Target (DUF3168 domain-containing protein, Erysipelotrichaceae): MTAEKIVYDHLVKSMSVPVSFERFSKDPERFIIIERVGGSITGHIEKASFAIQSYAESMFEACELNGLVREAMTDLIQSDLVSSVDLDSDYNWTDEETKKFRYQGIYDLVLFI

Starting minibinder: SPLDEFFDSLREAGDRASSLKEASVDALERAGEFFEDDYDLALTFLLAMKEGAQRYPDPDEAYREGLRQAREAVEEAQ

Modelled complex:
């Protein structure tokens, strides 16, 4: 199973907004985009880095959604397959292409595969 | 023994590390290599390190206690 699917399935279960790897053809008011940004595999250990983007109609709402994502991502540690979850950084960043407010969190995971 | 050398090298890495949090992630990666052919021992190591990280908020205590528990658990599983 891939790290992408583990993160995706968890966020879909944990969040009340749409979650996707790709932009929607019509953006919801609030949504989450997952991007795998790096990783490696050594034996049964996978290191995986993800950018999790929280989109909303205001910066305050994007910040609130990002906080819920942080809680959900931290809860991944309860999964038997997840050895660690570390927030490397998060920051606000308006998406200039869509003009939507956005927060991005960079998470470093170590998974047992 | 190779197992002793493996754990000694992790202890030495922790002694030299500027970030014990990063050292813990590196230890998991090195365990992946060391236990590549032994699924049960790799899992045993990882679970012990995870428990140490969850039990001890301080990164230094988490690393040192995690390694101590991992070594004991791996030796018992053999």
């Amino acid at each position: 199973m891939t790290a992408e699917k583990i993160v995706y399935d968890h966020l879909v279960k944990s969040m009340s907004v749409p979650v996707s790897f790709e932009r929607f053809s019509k953006d919801p008011e609030r949504f989450i985009i997952i991007e795998r940004v790096g990783g490696s595999i050594t034996g049964h250990i996978e290191k995986a880095s993800f950018a999790i983007q929280s989109y909303a109609e205001s910066m305050f709402e994007a910040c609130e959604l990002n906080g819920l994502v942080r809680e959900a991502m931290t809860d991944l540690i309860q999964s038997d397959l997840v050895s660690s979850v570390d927030l490397d950084s998060d920051y606000n960043w308006t998406d200039e292409e869509t003009k939507k407010f956005r927060y991005q969190g960079i998470y470093d995971l170590v998974l047992f595969i | 023994s190779p197992l002793d050398e493996f754990f000694d090298s992790l202890r030495e890495a922790g002694d030299r590390a500027s970030s014990l949090k990063e050292a813990s992630v590196d230890a998991l990666e090195r365990a992946g290599e060391f236990f590549e052919d032994d699924y049960d021992l790799a899992l045993t190591f990882l679970l012990a390190m995870k428990e140490g990280a969850q039990r001890y908020p301080d990164p230094d205590e988490a690393y040192r206690e995690g390694l101590r528990q991992a070594r004991e658990a791996v030796e018992e599983a053999q």

All structures and outcomes here were computed predictions, and none was measured in an assay.

## Mutant 1: E33N, K50E

Introducing E33N and K50E into the starting binder reduced predicted binding. E33, in helix 2, had only grazed target T42, whereas K50, in helix 3, had hydrogen-bonded to the target backbone at I77, S79 and V82. The mutant could not be placed reliably. Glutamate cannot donate those bonds, a plausible cause, although the replacements were not separated.

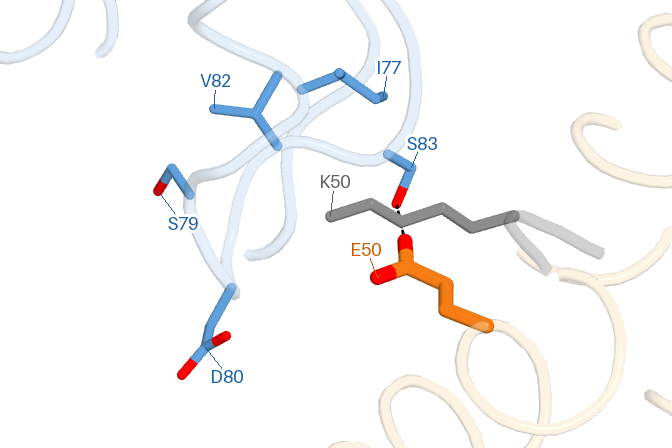
Binder K50E, with the old side chain in gray, the new one in orange, and target residues including I77, S79 and V82 in blue. Here and below, any dashes link polar atoms that lie close in one sampled model; the text goes by what most predictions agree on, which may be fewer bonds.

## Mutant 2: K21R, K50Y

The K21R, K50Y mutant scored below the starting design, which remained the incumbent. Binder K21, in helix 2, had formed a salt bridge with target D86, and the mutant's binding mode was uncertain. Arginine preserves that charge, so suspicion fell more on the loss of the binder's K50 amine, which suited the target's backbone carbonyls.

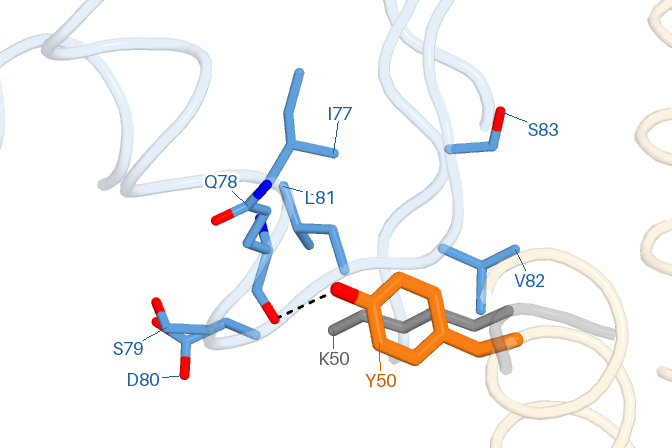
Binder K50Y beside target residues I77 through S83.

## Mutant 3: Y39R, A42I

With Y39R and A42I in helix 3, predicted binding improved, and this mutant became the incumbent. Binder R39 retained the tyrosine's contacts with target H44 and F112 and added a hydrogen bond to the backbone of target I113. Binder I42 rested against target F112, which alanine had scarcely reached. Either gain could explain the result. Elsewhere, binder L28 shifted from target V110 to I45, binder L47 met target D80, and binder V25 and E29 lost their packing against target K47.

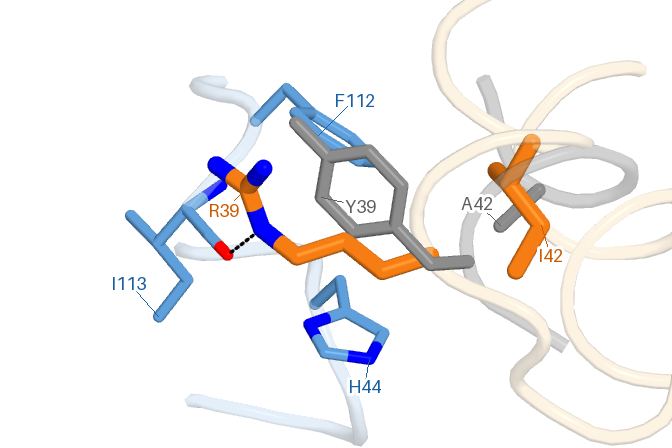
Binder Y39R and A42I with target H44, F112 and I113.

## Mutant 4: L46F

The single replacement L46F, in helix 3, made the modelled interaction much stronger and was carried forward. Leucine had contacted target S83 and F112, while phenylalanine also reached I45, L81, V82 and L111. The larger ring appeared to fill a mostly hydrophobic pocket that leucine left partly empty. Binder V25 and E29 regained their packing against target K47, and the improvement came despite binder R39 losing its backbone hydrogen bond.

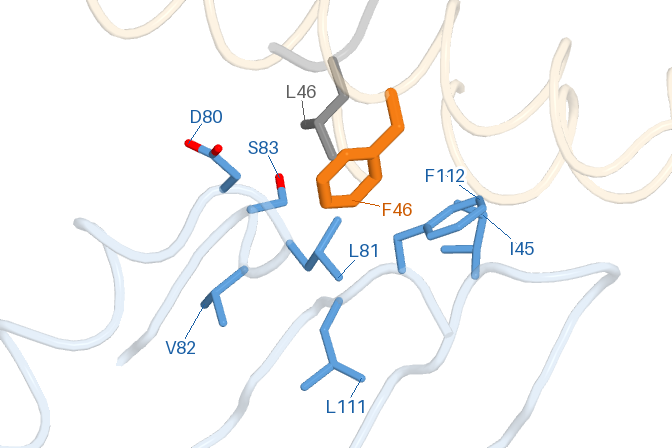
Binder L46F among target I45, L81, V82, S83, L111 and F112.

## Mutant 5: E29L, F46V

Together, E29L and F46V were predicted to be deleterious. In binder helix 2, L29 lay against target I45 and K47 but lacked the glutamate's salt bridge to K47. Binder V46 touched only target F112. Valine was probably too small for the pocket, though the lost salt bridge may also have counted.

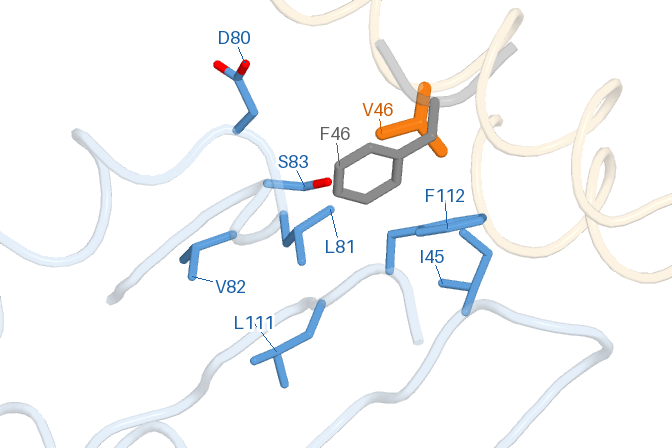
Binder F46V with target I45, L81, S83 and F112.

## Mutant 6: R39S, F46E

Predicted binding was greatly reduced by R39S with F46E. No dependable complex emerged, so the new contacts were unknown. Serine is likely too short to replace arginine against target H44 and F112, and glutamate would bring a charge into the largely nonpolar site of binder F46.

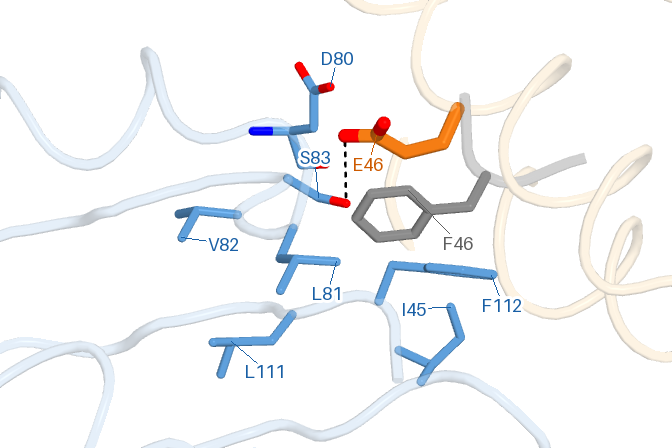
Binder F46E with target I45, D80, L81 and F112.

## Mutant 7: L43R, F46D

The helix 3 pair L43R and F46D scored far below the incumbent. Binder R43 kept the leucine's contact with target F112 and formed a salt bridge with target D80. Binder D46 hydrogen-bonded to target S83 but lost all of the ring's packing, and helix 2 lost packing against target T42 and K47. New polar bonds, including a salt bridge from binder K21 to target D108, apparently could not compensate.

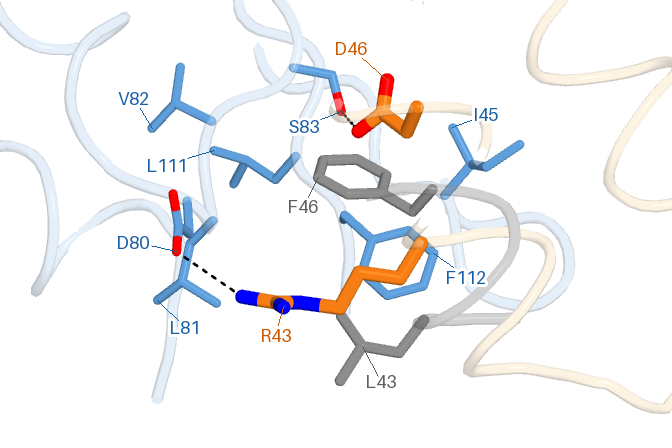
Binder F46D and L43R near target D80, S83 and F112.

## Mutant 8: V25T, E29I

V25T and E29I, both in helix 2, were predicted to be beneficial and joined the incumbent. Binder T25 contacted target K47 and V110, as valine had. Binder I29 gave up the salt bridge to target K47 but stayed against T42 and K47 and added I45. This suggested that nonpolar packing suited these target strands better than charge pairing, although neither replacement was made alone.

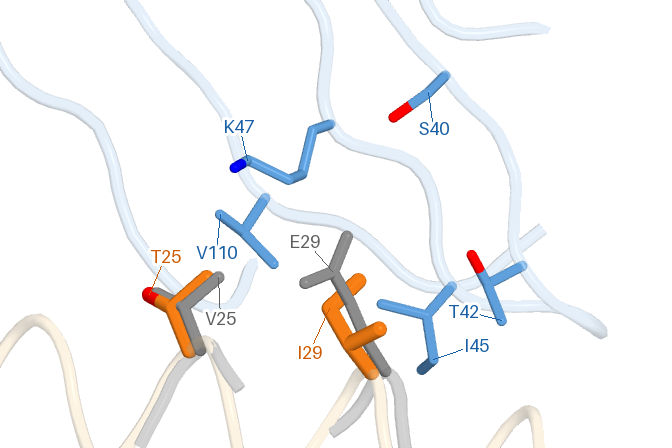
Binder E29I and V25T with target T42, I45, K47 and V110.

## Mutant 9: E33Y, R39Y

The modelled interaction became much weaker with E33Y and R39Y. Each tyrosine kept its predecessor's partners: target T42 for binder Y33, and target H44 and F112 for binder Y39. However, binder I29, I42 and F46 lost contact with target K47, I45 and V82, respectively, while binder K50 gained contacts. The added rings may have disturbed neighbouring packing.

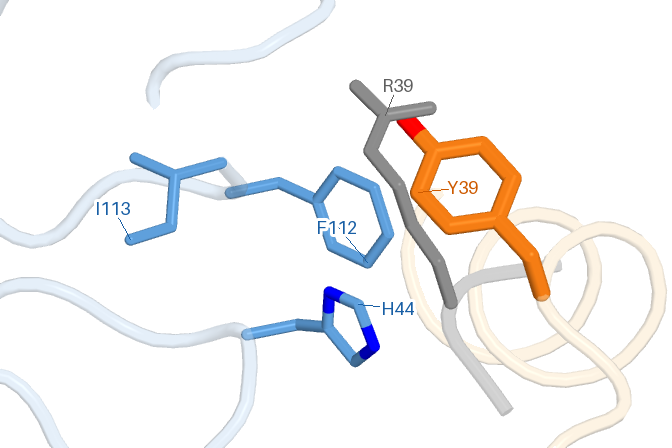
Binder R39Y beside target H44, F112 and I113.

## Mutant 10: F46T, K50M

Combining F46T with K50M was predicted to be very harmful. The model found no trustworthy placement for this binder. Threonine lacks the bulk of the pocket-filling ring, and methionine cannot reproduce lysine's hydrogen bonds to the target backbone, so helix 3 probably lost its hold at both positions.

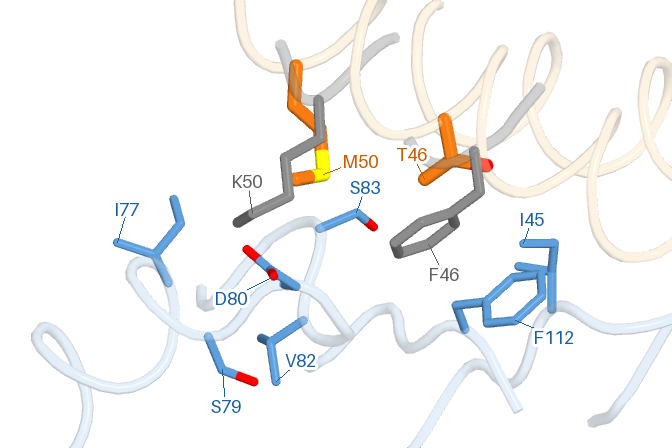
Binder F46T and K50M with target I45, I77, S79, V82 and F112.

## Mutant 11: R39V

On its own, R39V sharply reduced predicted binding. Valine still touched target H44 and F112, but binder I42 lost target I45, and binder K50 rearranged around target D80 and V82. The result isolated a preference for arginine over valine that the direct contacts did not explain.

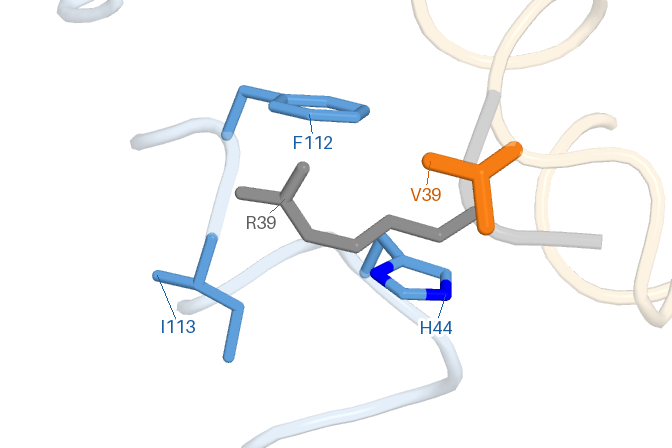
Binder R39V beside target H44, F112 and I113.

## Mutant 12: I29F, F46M

The mutant carrying I29F and F46M scored below the incumbent. Binder F29 kept the isoleucine's partners and also reached target I41. Binder M46 held target L81, S83 and F112 but lost I45, V82 and L111. Flexible methionine may have filled the pocket only partly, and the separate effect of I29F remained unknown.

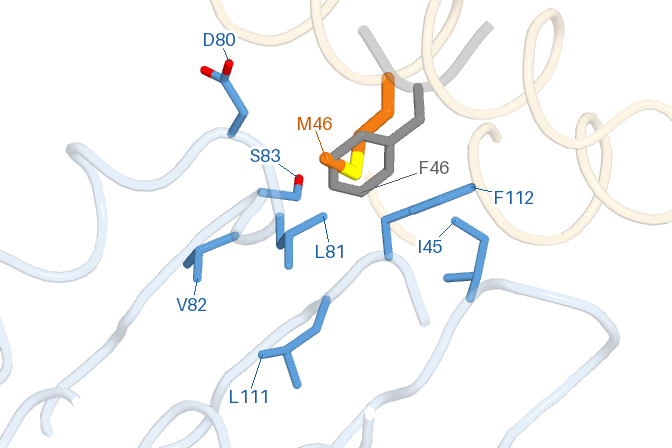
Binder F46M among target I45, L81, V82, S83, L111 and F112.

## Mutant 13: I29N

I29N left the modelled interaction much weaker. Where isoleucine had sat firmly against target T42, I45 and K47, asparagine made only marginal contact. A short polar amide seemed a poor substitute for a hydrocarbon side chain on this surface.

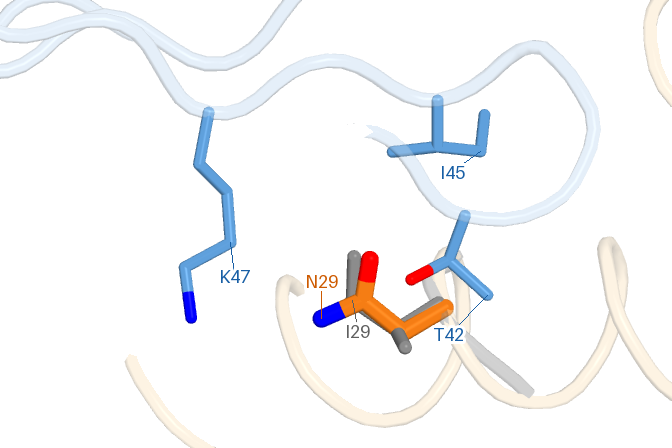
Binder I29N facing target T42, I45 and K47.

## Mutant 14: F46W

The replacement F46W was predicted to be strongly deleterious. Tryptophan hydrogen-bonded to the backbone of target D80 and retained V82, S83 and F112, but lost I45, L81 and L111. Binder I42 also parted from target I45. The larger ring system probably could not seat as phenylalanine did, and contacts gained elsewhere did not offset this.

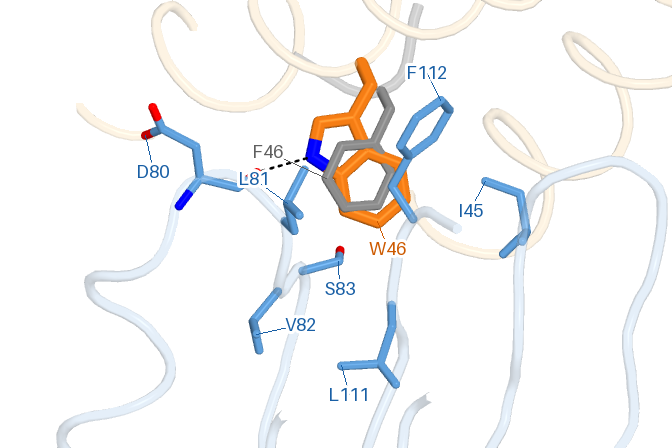
Binder F46W with target I45, D80, L81, L111 and F112.

## Mutant 15: I29E, R39Y

Restoring two starting residues, through I29E and R39Y, greatly reduced predicted binding. Binder E29 touched target T42 and I45 but formed neither packing nor a salt bridge with K47. Binder Y39 kept target H44 and F112, while binder I42 again lost target I45. Both a charge at position 29 and an indirect effect of losing arginine could have contributed.

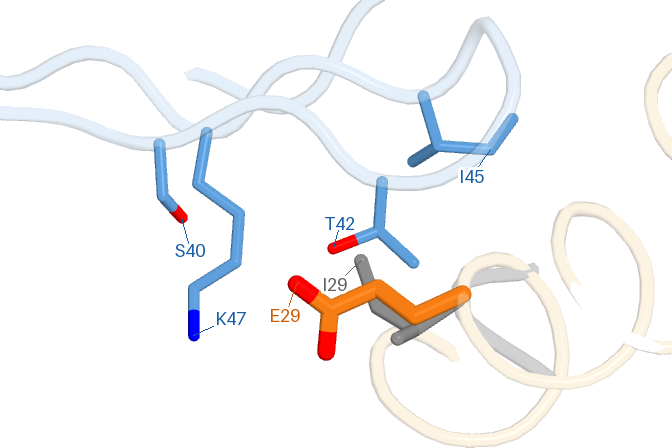
Binder I29E facing target S40, T42, I45 and K47.

## Mutant 16: E36K

E36K, in the loop between binder helices 2 and 3, was predicted to be roughly neutral and was not carried forward. Glutamate had only brushed target G43, and lysine lightly touched target G43 and H44. The position was presumably too peripheral for a charge reversal to matter.

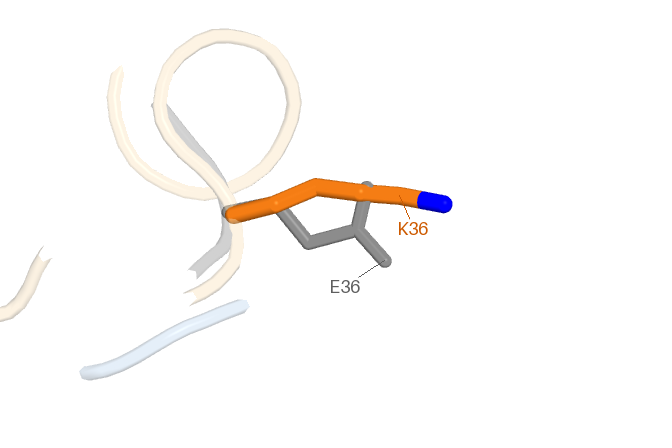
Binder E36K, with no target residue near enough to be drawn.

## Mutant 17: I29H

With I29H, the binder scored far below the incumbent. Histidine retained contact with target T42, I45 and K47 and added a hydrogen bond to T42, so its contacts did not account for the decline. One possibility, consistent with I29N, was that burying a polar group against target I45 was costly.

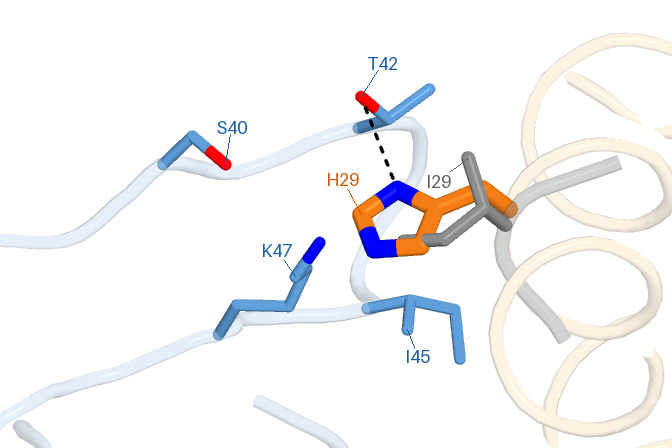
Binder I29H facing target S40, T42, I45 and K47.

## Mutant 18: L28A, I42F

L28A in helix 2, paired with I42F in helix 3, was predicted to be highly harmful. Binder L28 and I42 had both leaned on target I45, with I42 also meeting target H44 and F112. The mutant had no reliably modelled arrangement. Alanine may have left a gap, or phenylalanine may have crowded the site.

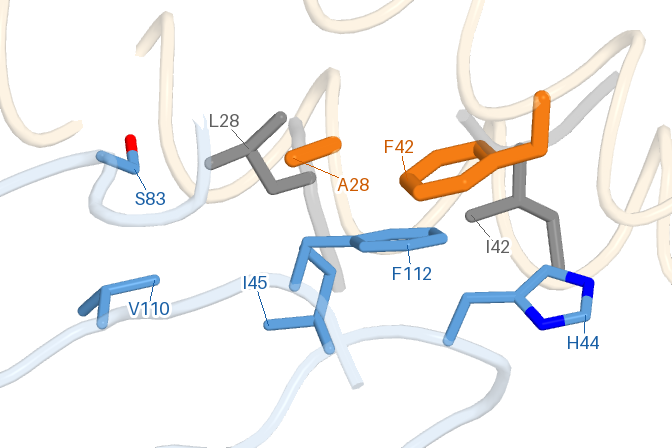
Binder I42F and L28A with target H44, I45, V110 and F112.

## Overall design and target preferences

The best design was mutant 8, which carried V25T, E29I, Y39R, A42I and L46F and had much better predicted binding than the start.

Final sequence: SPLDEFFDSLREAGDRASSLKEASTDALIRAGEFFEDDRDLILTFFLAMKEGAQRYPDPDEAYREGLRQAREAVEEAQ

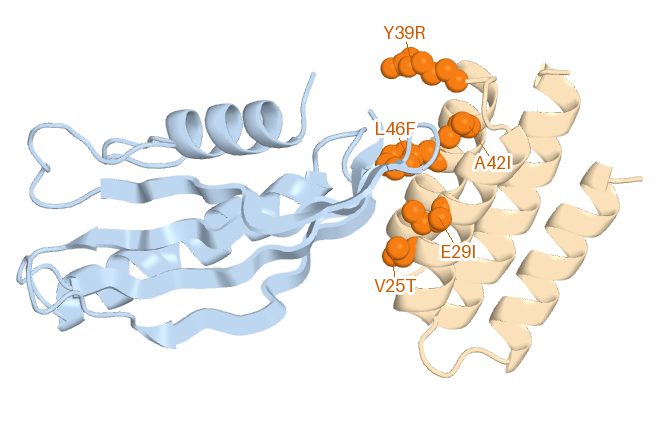
The final complex, with the target in pale blue, the binder in pale orange, and side chains that differ from the start as orange spheres.

The predictions favored a closely fitted hydrophobic core over target I45 and F112. Binder position 46 was best served by phenylalanine, which beat both leucine and tryptophan in single replacements. Position 29 favored nonpolar isoleucine over asparagine and histidine. Arginine was preferred at position 39, beside target H44 and F112, for reasons the contacts left unclear. Binder L28, I42 and L43 completed the core, with T25 and E33 alongside, although none was varied alone.

Around this core, the favored design kept binder K50 donating hydrogen bonds to the target backbone at I77, S79 and V82, and binder K21 paired with target D86. Every mutant lacking K50 fared worse, though each carried a second replacement. Binder loop position 36 tolerated either charge.

The predictions argued against small, acidic or oversized side chains at binder position 46, polar ones at 29, and removal of R39 or K50. They also disfavored giving up well-fitted nonpolar packing for an extra hydrogen bond or salt bridge.